Engineer: The target is small ubiquitin-related modifier (SUMO): MSDQETKPSSHDSADKKDGEYIKLKVIGQDNSEIHFKVKMTTHLKKLKESYCQRQGVPMNSLRFLFEGQRIADNQTPKELGMEDEDVIEVYQEQTGGYVDI

The starting binder is this nanobody: QVQLVETGGGLVQPGGSLRLSCTASGFPIGLRAMNWVRQAPGKGLEWLSGITGREGTIYYADSVKGRFTISRDNAKNTLYLQMNSLQPDDTAVYFCAKSFSVPIGGRLHSGKPIWGQGTQVTVSS

Here is the predicted structure of the unmutated complex.
């Protein structure tokens, strides 16, 4: 379970036959931006956990959206059709008036 | 290579209807947010409608709600815009866009939107 996430080392060009890893930009409501390198087949729960740990908040306090839709823990970048440089938006779980798009 | 090709534009009289198509290649449209935008002469881009990826949730701008209908056929990798009750103010070049998002709270959330060359719609008597 350790071959995920922040373990980079891409040598040649990750955009060739080794396109298993992509960079995702996670943007908070304060416009802060944190980048993660993830495998196309890794469950996004790990990204969510890493982000929450870095922000010092519980997992269930935030929701993660890709193109207006919630990212479930067991979904992968491949299943969602994510590509390098794609953006994940983060919102407070109980923000009133928030509308998915 | 990602490509979007819009078709179906043309000249129509006020009150008429047109159906636009956007055929995508290089990605499955059912996985990504897809949108229609237009640019009227001398104006900036106006977002019209969008459909989210997997779940297919549909949104419309107030200016077209009730007159325009977005839909998609994932098997044909094609997005549609049915436009009814067209008026001269609907004259514009219409584009479909991959991954375009409406800003929330003034921030942009799309990585890099991709659009086609557009199709001209002219509403005139």
């Amino acid at each position: 379970m350790s071959d995920q996430e922040t373990k980079p080392s891409s040598h040649d060009s990750a955009d060739k036959k080794d396109g298993e890893y992509i960079k995702l930009k996670v943007i908070g409501q304060d416009n802060s931006e944190i980048h993660f390198k993830v495998k196309m087949t890794t469950h996004l729960k790990k990204l969510k956990e890493s982000y929450c740990q870095r922000q010092g908040v519980p997992m269930n306090s935030l929701r993660f959206l890709f193109e207006g839709q919630r990212i479930a823990d067991n979904q992968t970048p491949k299943e969602l059709g994510m590509e390098d440089e794609d953006v994940i938006e983060v919102y407070q779980e109980q923000t009133g008036g928030y509308v998915d798009i | 290579q990602v490509q979007l090709v819009e078709t179906g534009g043309g000249l129509v009289q006020p009150g008429g209807s047109l159906r636009l198509s956007c055929t995508a290649s290089g990605f499955p449209i059912g996985l990504r947010a897809m949108n229609w935008v237009r640019q009227a002469p001398g104006k900036g881009l106006e977002w019209l409608s969008g459909i989210t990826g997997r779940e297919g949730t549909i949104y419309y701008a107030d200016s077209v709600k009730g007159r325009f209908t977005i839909s998609r056929d994932n098997a044909k990798n094609t997005l549609y815009l049915q436009m009814n009750s067209l008026q001269p103010d609907d004259t514009a070049v219409y584009f479909c866009a991959k991954s375009f998002s409406v800003p929330i709270g003034g921030r942009l959330h799309s990585g890099k939107p991709i659009w086609g060359q557009g199709t001209q719609v002219t509403v005139s008597s």

Where do they meet?

Analyst: At an acidic patch. Numbering sequentially along each chain, binder Arg32 in CDR1 forms salt bridges with target Glu67, Glu83 and Asp86. In CDR2, binder Thr52 rests against target Gln69, and in CDR3, binder Lys98 pairs with target Glu83. Every structure and outcome here is computed, not measured.

Engineer: How do the binder replacements leucine 31 to lysine, alanine 33 to serine and isoleucine 104 to leucine affect the bound state?

Analyst: It is predicted to be greatly destabilised. Originally, Leu31 touches target Gly81, Ala33's backbone hydrogen-bonds to target Glu67, and Ile104 meets target Ile101. The variant has no reliable pose, and no single replacement can be blamed.

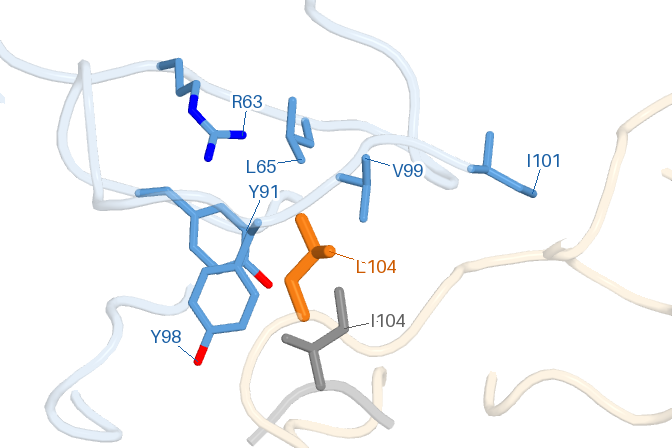
Isoleucine 104 to leucine near target Tyr91 and Ile101, with the old side chain gray, the new orange and target residues blue. Dashes in these pictures mark polar contacts in a single prediction; some don't hold up in repeat predictions, and the text doesn't count them.

Engineer: Do glycine 56 to lysine, tyrosine 59 to phenylalanine and isoleucine 104 to leucine leave binding intact?

Analyst: No, predicted binding is severely impaired, with no dependable pose. Of the original residues, only Ile104 steadily touches the target. Both variants so far move its side-chain branch, so shape may matter there.

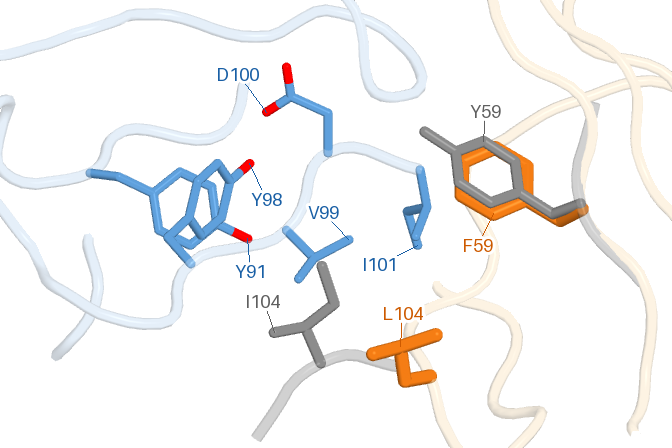
Isoleucine 104 to leucine and tyrosine 59 to phenylalanine, with target Tyr91 and Ile101.

Engineer: Do arginine 32 to glutamine and valine 102 to alanine reduce affinity?

Analyst: Yes, predicted affinity falls sharply, and placement becomes uncertain. Besides its salt bridges, Arg32 lies against target Phe66 and hydrogen-bonds to the backbone of target Gly81. Neutral glutamine cannot form salt bridges, the likelier cause, since Val102 has no steady contact.

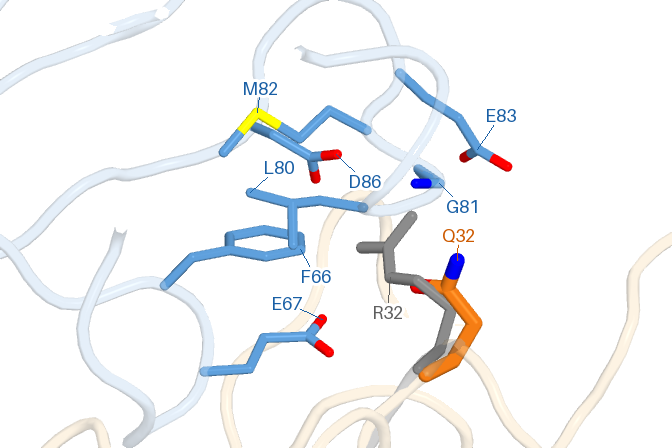
Arginine 32 to glutamine, with target Glu67, Glu83 and Asp86.

Engineer: True or false: leucine 31 to asparagine, valine 102 to leucine and arginine 107 to phenylalanine weaken the binder.

Analyst: True, it is predicted to be much weaker, with no trustworthy pose. Polar asparagine may fit poorly against target Gly81, while phenylalanine may not suit Arg107's polar neighbour, target Asn31.

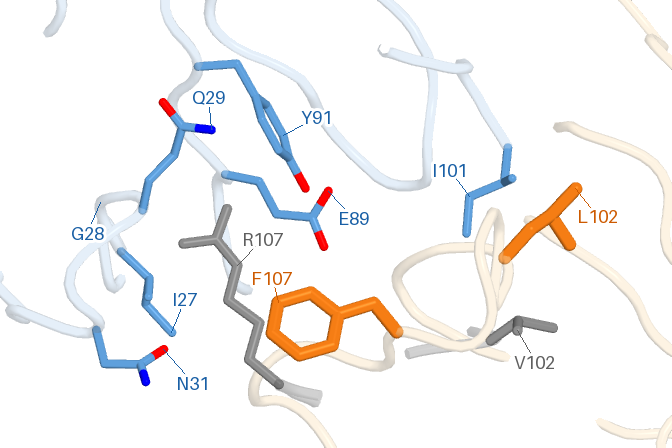
Arginine 107 to phenylalanine and valine 102 to leucine, with target Asn31 and Glu89.

Engineer: What do tyrosine 59 to phenylalanine, valine 102 to alanine and histidine 109 to valine do to the bound state?

Analyst: It is predicted to be stabilised, and this becomes the working design. His109's hydrogen bond to target Glu89 goes, Val109 grazes target Val87, and the binder shifts. Positions 59 and 102 make no steady contact either way. A smaller residue at 109 may allow better seating against the target's strand.

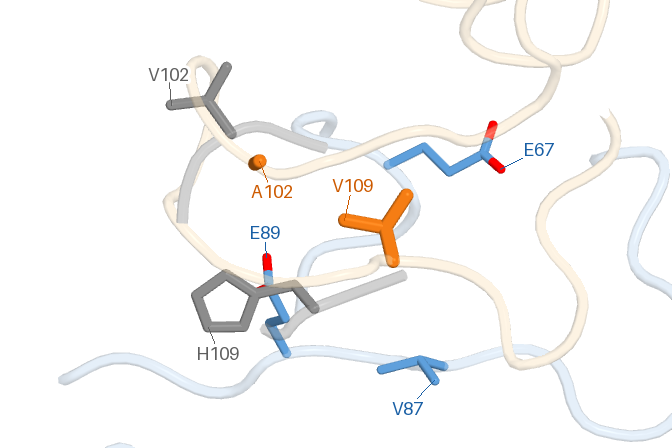
Histidine 109 to valine and valine 102 to alanine, with target Glu67, Val87 and Glu89.

Engineer: Does binding survive leucine 31 to asparagine with serine 99 to arginine?

Analyst: No, modelled binding suffers badly, and no pose is convincing. In the working design, Leu31 contacts target Leu80 and Gly81, and Ser99 hydrogen-bonds to target Glu67. Asparagine may sacrifice hydrophobic packing, and arginine may be too bulky despite its complementary charge.

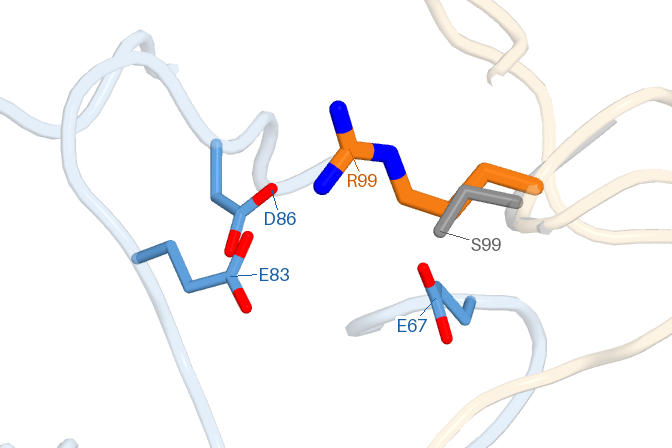
Serine 99 to arginine, with target Glu67, Glu83 and Asp86.

Engineer: Do arginine 54 to leucine and phenylalanine 59 to tyrosine lower affinity?

Analyst: No, predicted affinity rises, and both enter the working design. Arg54 leans on target Leu80, whereas Leu54 makes a backbone hydrogen bond to target Gln69. Binder Gly53 loses its own bond to that glutamine, and binder Glu55 gains contact with it. The restored Tyr59 has no steady contact, so the benefit plausibly comes from CDR2 settling differently.

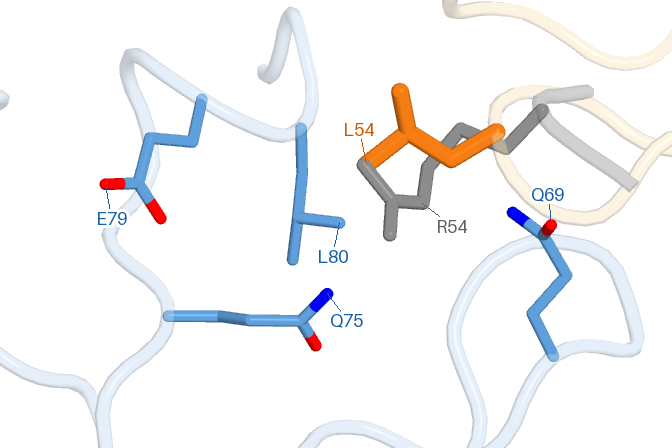
Arginine 54 to leucine, with target Gln69 and Leu80.

Engineer: True or false: arginine 32 to asparagine with serine 99 to glycine weakens binding.

Analyst: True, predicted binding is far weaker, without a credible pose. Both original side chains engage target Glu67. Asparagine lacks arginine's reach and charge, and glycine lacks serine's hydroxyl.

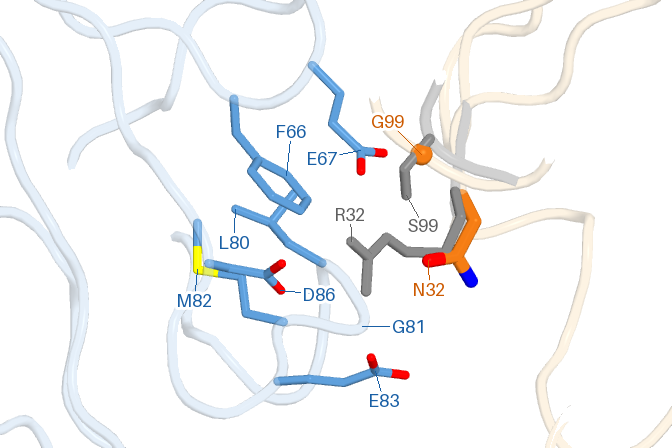
Arginine 32 to asparagine and serine 99 to glycine, with target Glu67, Glu83 and Asp86.

Engineer: How does the complex respond to threonine 52 to histidine, glycine 53 to serine and lysine 98 to tyrosine?

Analyst: It is strongly destabilised in the prediction, leaving placement unclear. Larger residues at 52 and 53 may crowd target Gln69, and tyrosine cannot keep Lys98's salt bridge to target Glu83.

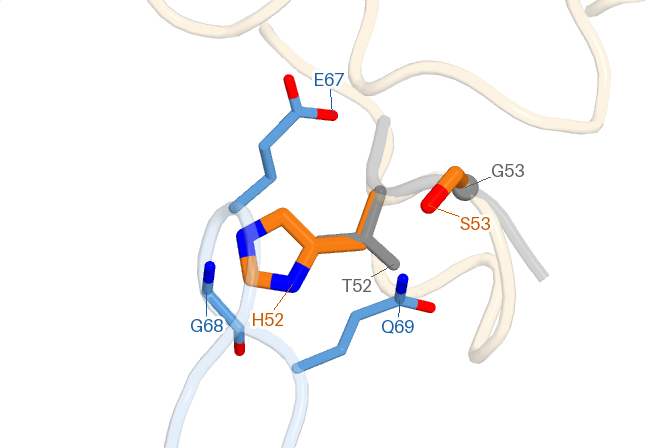
Threonine 52 to histidine and glycine 53 to serine, with target Gly68 and Gln69.

Engineer: Do glycine 56 to threonine and arginine 107 to lysine preserve binding?

Analyst: No, predicted binding is greatly impaired. In the working design, Arg107 makes a salt bridge and backbone hydrogen bond with target Glu89, while Gly56 brushes target Gln69. Neither new residue holds a contact. The binder shifts, and Leu54 trades its bond to target Gln69 for contact with target Leu80. Keeping the charge is not enough here.

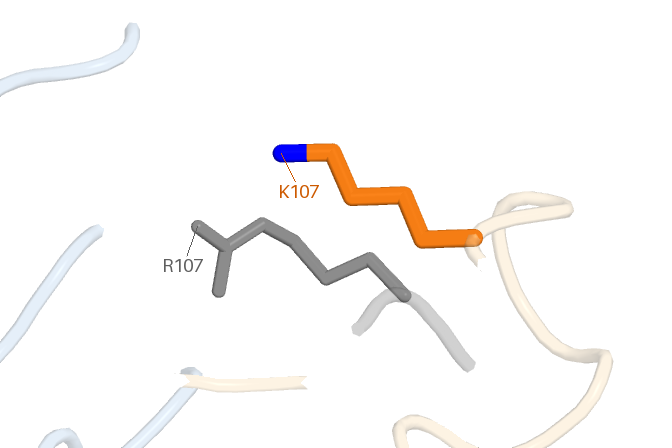
Close-up of arginine 107 to lysine.

Engineer: Do threonine 52 to asparagine, glutamate 55 to serine and serine 99 to glycine reduce affinity?

Analyst: Yes, computed affinity drops steeply, with no reliable pose. Thr52 and Glu55 both rest on target Gln69, and Ser99 bonds to target Glu67, so several holds on one target loop may loosen together.

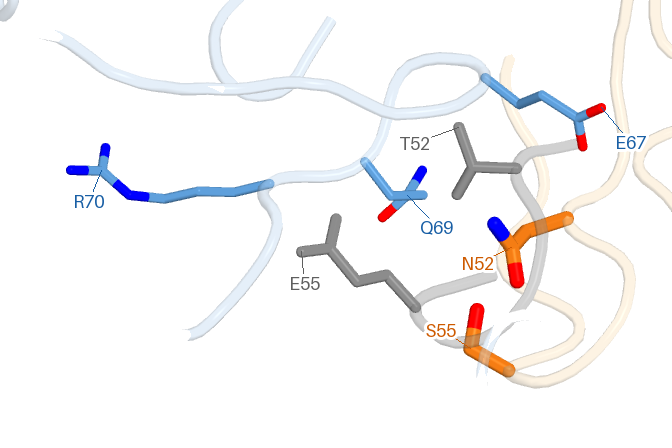
Threonine 52 to asparagine and glutamate 55 to serine, with target Glu67, Gln69 and Arg70.

Engineer: True or false: threonine 52 to lysine with glycine 105 to isoleucine makes a weaker binder.

Analyst: True, it is predicted to be far weaker, and its position is unresolved. Lysine may not fit Thr52's place against target Gln69. Gly105 has no steady contact, but isoleucine could restrict CDR3's backbone.

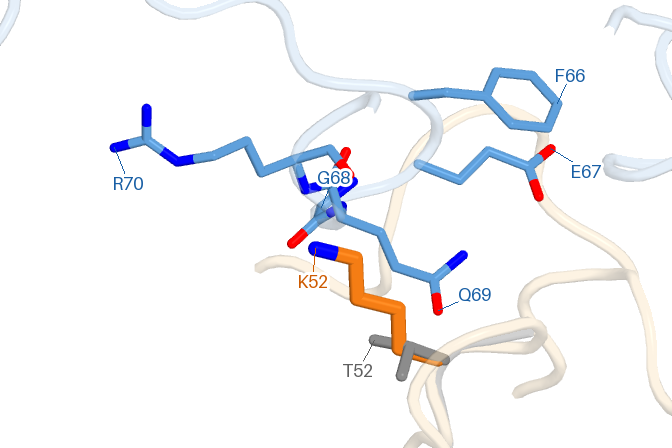
Threonine 52 to lysine, with target Glu67, Gly68 and Gln69.

Engineer: How do arginine 32 to asparagine, leucine 54 to asparagine and glycine 105 to tryptophan affect the bound state?

Analyst: The modelled complex is much less stable and lacks a dependable pose. Losing Arg32's salt bridges could suffice, though Leu54's backbone bond to target Gln69 and CDR3's shape may also suffer.

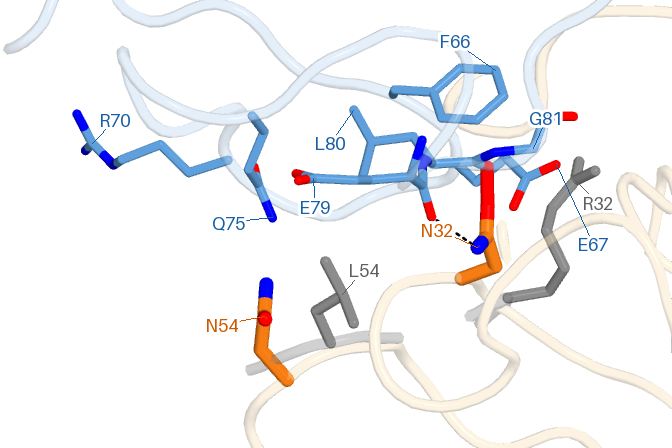
Arginine 32 to asparagine and leucine 54 to asparagine, with target Phe66, Glu67 and Leu80.

Engineer: Is binding intact after phenylalanine 27 to leucine, glutamate 55 to aspartate and arginine 107 to isoleucine?

Analyst: No, predicted binding deteriorates greatly, with no clear placement. Isoleucine cannot form a salt bridge with target Glu89, and the shorter aspartate may meet target Gln69 poorly. Phe27 only skims target Glu83 but might support CDR1.

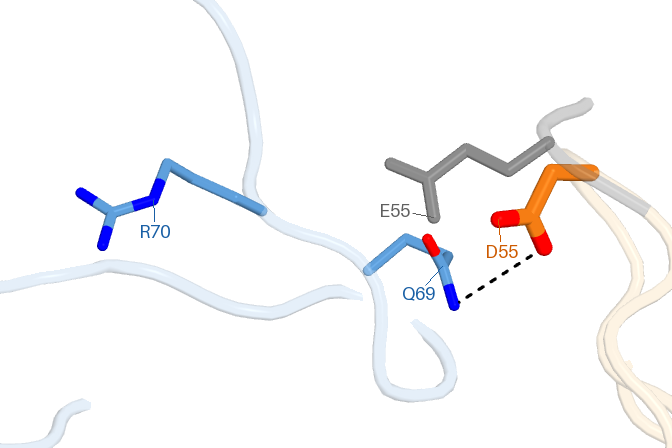
Glutamate 55 to aspartate, with target Gln69 and Arg70.

Engineer: Do isoleucine 29 to phenylalanine and phenylalanine 100 to leucine cost affinity?

Analyst: No, predicted affinity increases, and both join the working design. Their own contacts explain little: neither original steadily touches the target, nor does Phe29, and Leu100 just grazes target Glu67. Elsewhere, binder Val109 and Lys112 gain contact with target Glu89 and Glu85 respectively, while Ser99's hydrogen bond and Arg107's salt bridge disappear. The effect may come through loop shape.

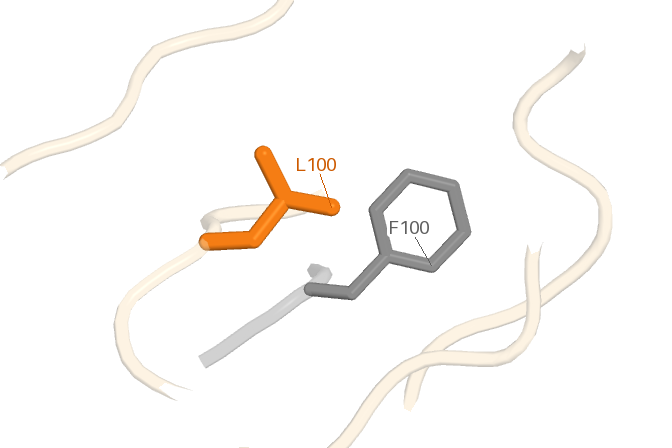
Close-up of phenylalanine 100 to leucine.

Engineer: True or false: arginine 32 to lysine, glutamate 55 to arginine and glycine 105 to alanine weaken binding.

Analyst: True, expected binding is much weaker, with no convincing pose. Lysine stays positive but lacks arginine's broad hydrogen-bonding head. The charge reversal beside target Gln69 could also hurt, as could altering Gly105, whose backbone now bonds to target Tyr91.

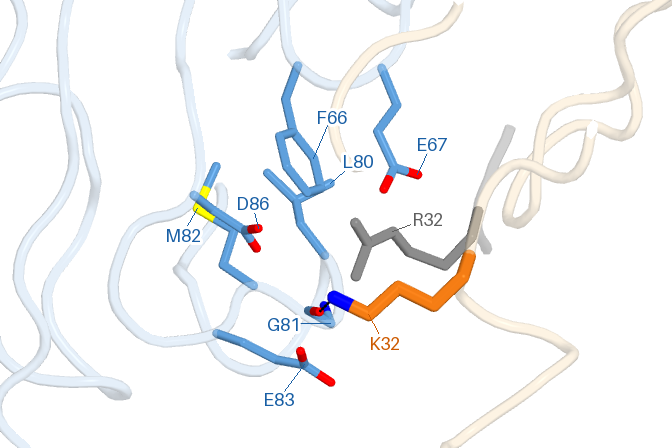
Arginine 32 to lysine, with target Glu67, Glu83 and Asp86.

Engineer: What is the impact of alanine 33 to leucine, serine 101 to phenylalanine and alanine 102 to valine?

Analyst: The bound state is predicted to be destabilised. Leu33 keeps alanine's contacts with target Glu67, Phe101 loses serine's light touch on target Glu67 and Glu89, and position 102 still has no steady contact. The binder moves, perhaps to accommodate the bulk, losing hydrogen bonds from Gly105 to target Tyr91 and from Arg107 to target Asn31.

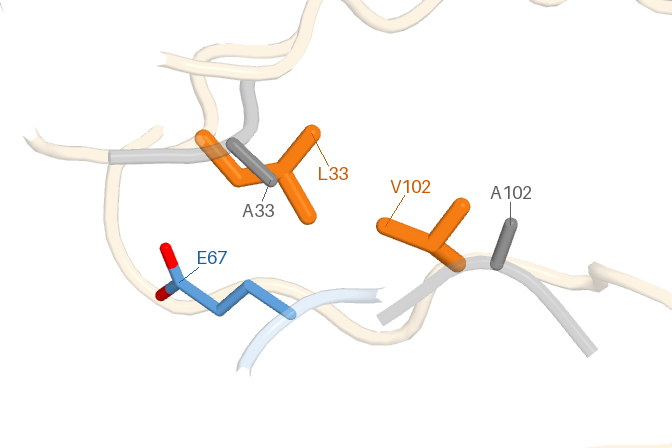
Alanine 33 to leucine and alanine 102 to valine, with target Glu67.

Engineer: Do arginine 32 to tyrosine, glutamate 55 to glutamine and glycine 111 to valine leave binding intact?

Analyst: No, predicted binding is severely impaired, and placement is uncertain. Tyrosine cannot reproduce Arg32's salt bridges. Glutamine may alter the contact with target Gln69, and valine may crowd target Glu85 and Val87, which Gly111 lightly touches.

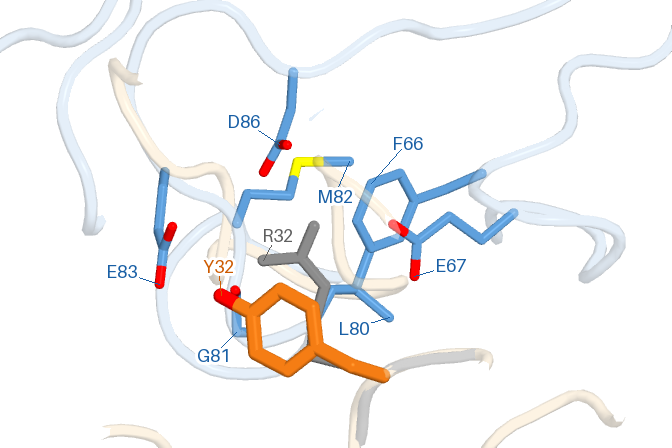
Arginine 32 to tyrosine, with target Phe66, Glu67, Glu83 and Asp86.

Engineer: Which design is best overall?

Analyst: The working design, predicted to bind far better than the start, carries isoleucine 29 to phenylalanine, arginine 54 to leucine, phenylalanine 100 to leucine, valine 102 to alanine and histidine 109 to valine: QVQLVETGGGLVQPGGSLRLSCTASGFPFGLRAMNWVRQAPGKGLEWLSGITGLEGTIYYADSVKGRFTISRDNAKNTLYLQMNSLQPDDTAVYFCAKSLSAPIGGRLVSGKPIWGQGTQVTVSS

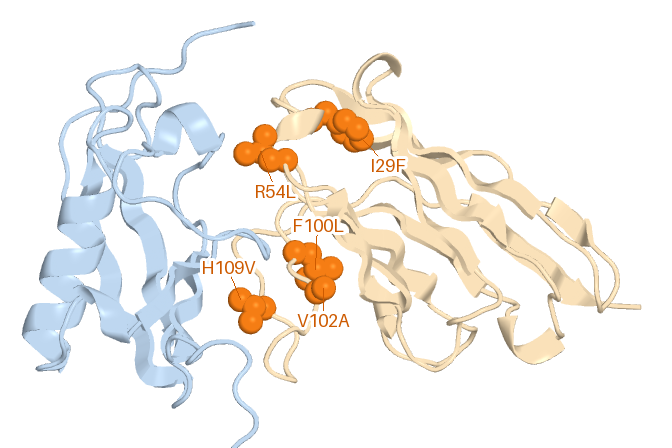
The final complex, with the target pale blue, the binder pale orange and side chains differing from the start as orange spheres.

Engineer: What does this target want from a binder?

Analyst: The replacements come in groups, so individual roles are inferred. The predictions favor Arg32 facing target Glu67, Glu83 and Asp86, supported by positive Lys98, with hydrophobic Leu31 against target Leu80 and small Ala33 beside target Glu67. Around target Gln69, they favor compact Thr52 and backbone hydrogen bonds from Leu54 and Glu55. In CDR3, they favor Ile104 against target Gly68, flexible Gly105 by target Tyr91, Arg107 bonding to target Asn31, and small, nonpolar Val109 against target Val87 and Glu89. They argue against replacing Arg32 or Arg107, even with lysine, making position 31 polar, or adding bulk at 52 and 105.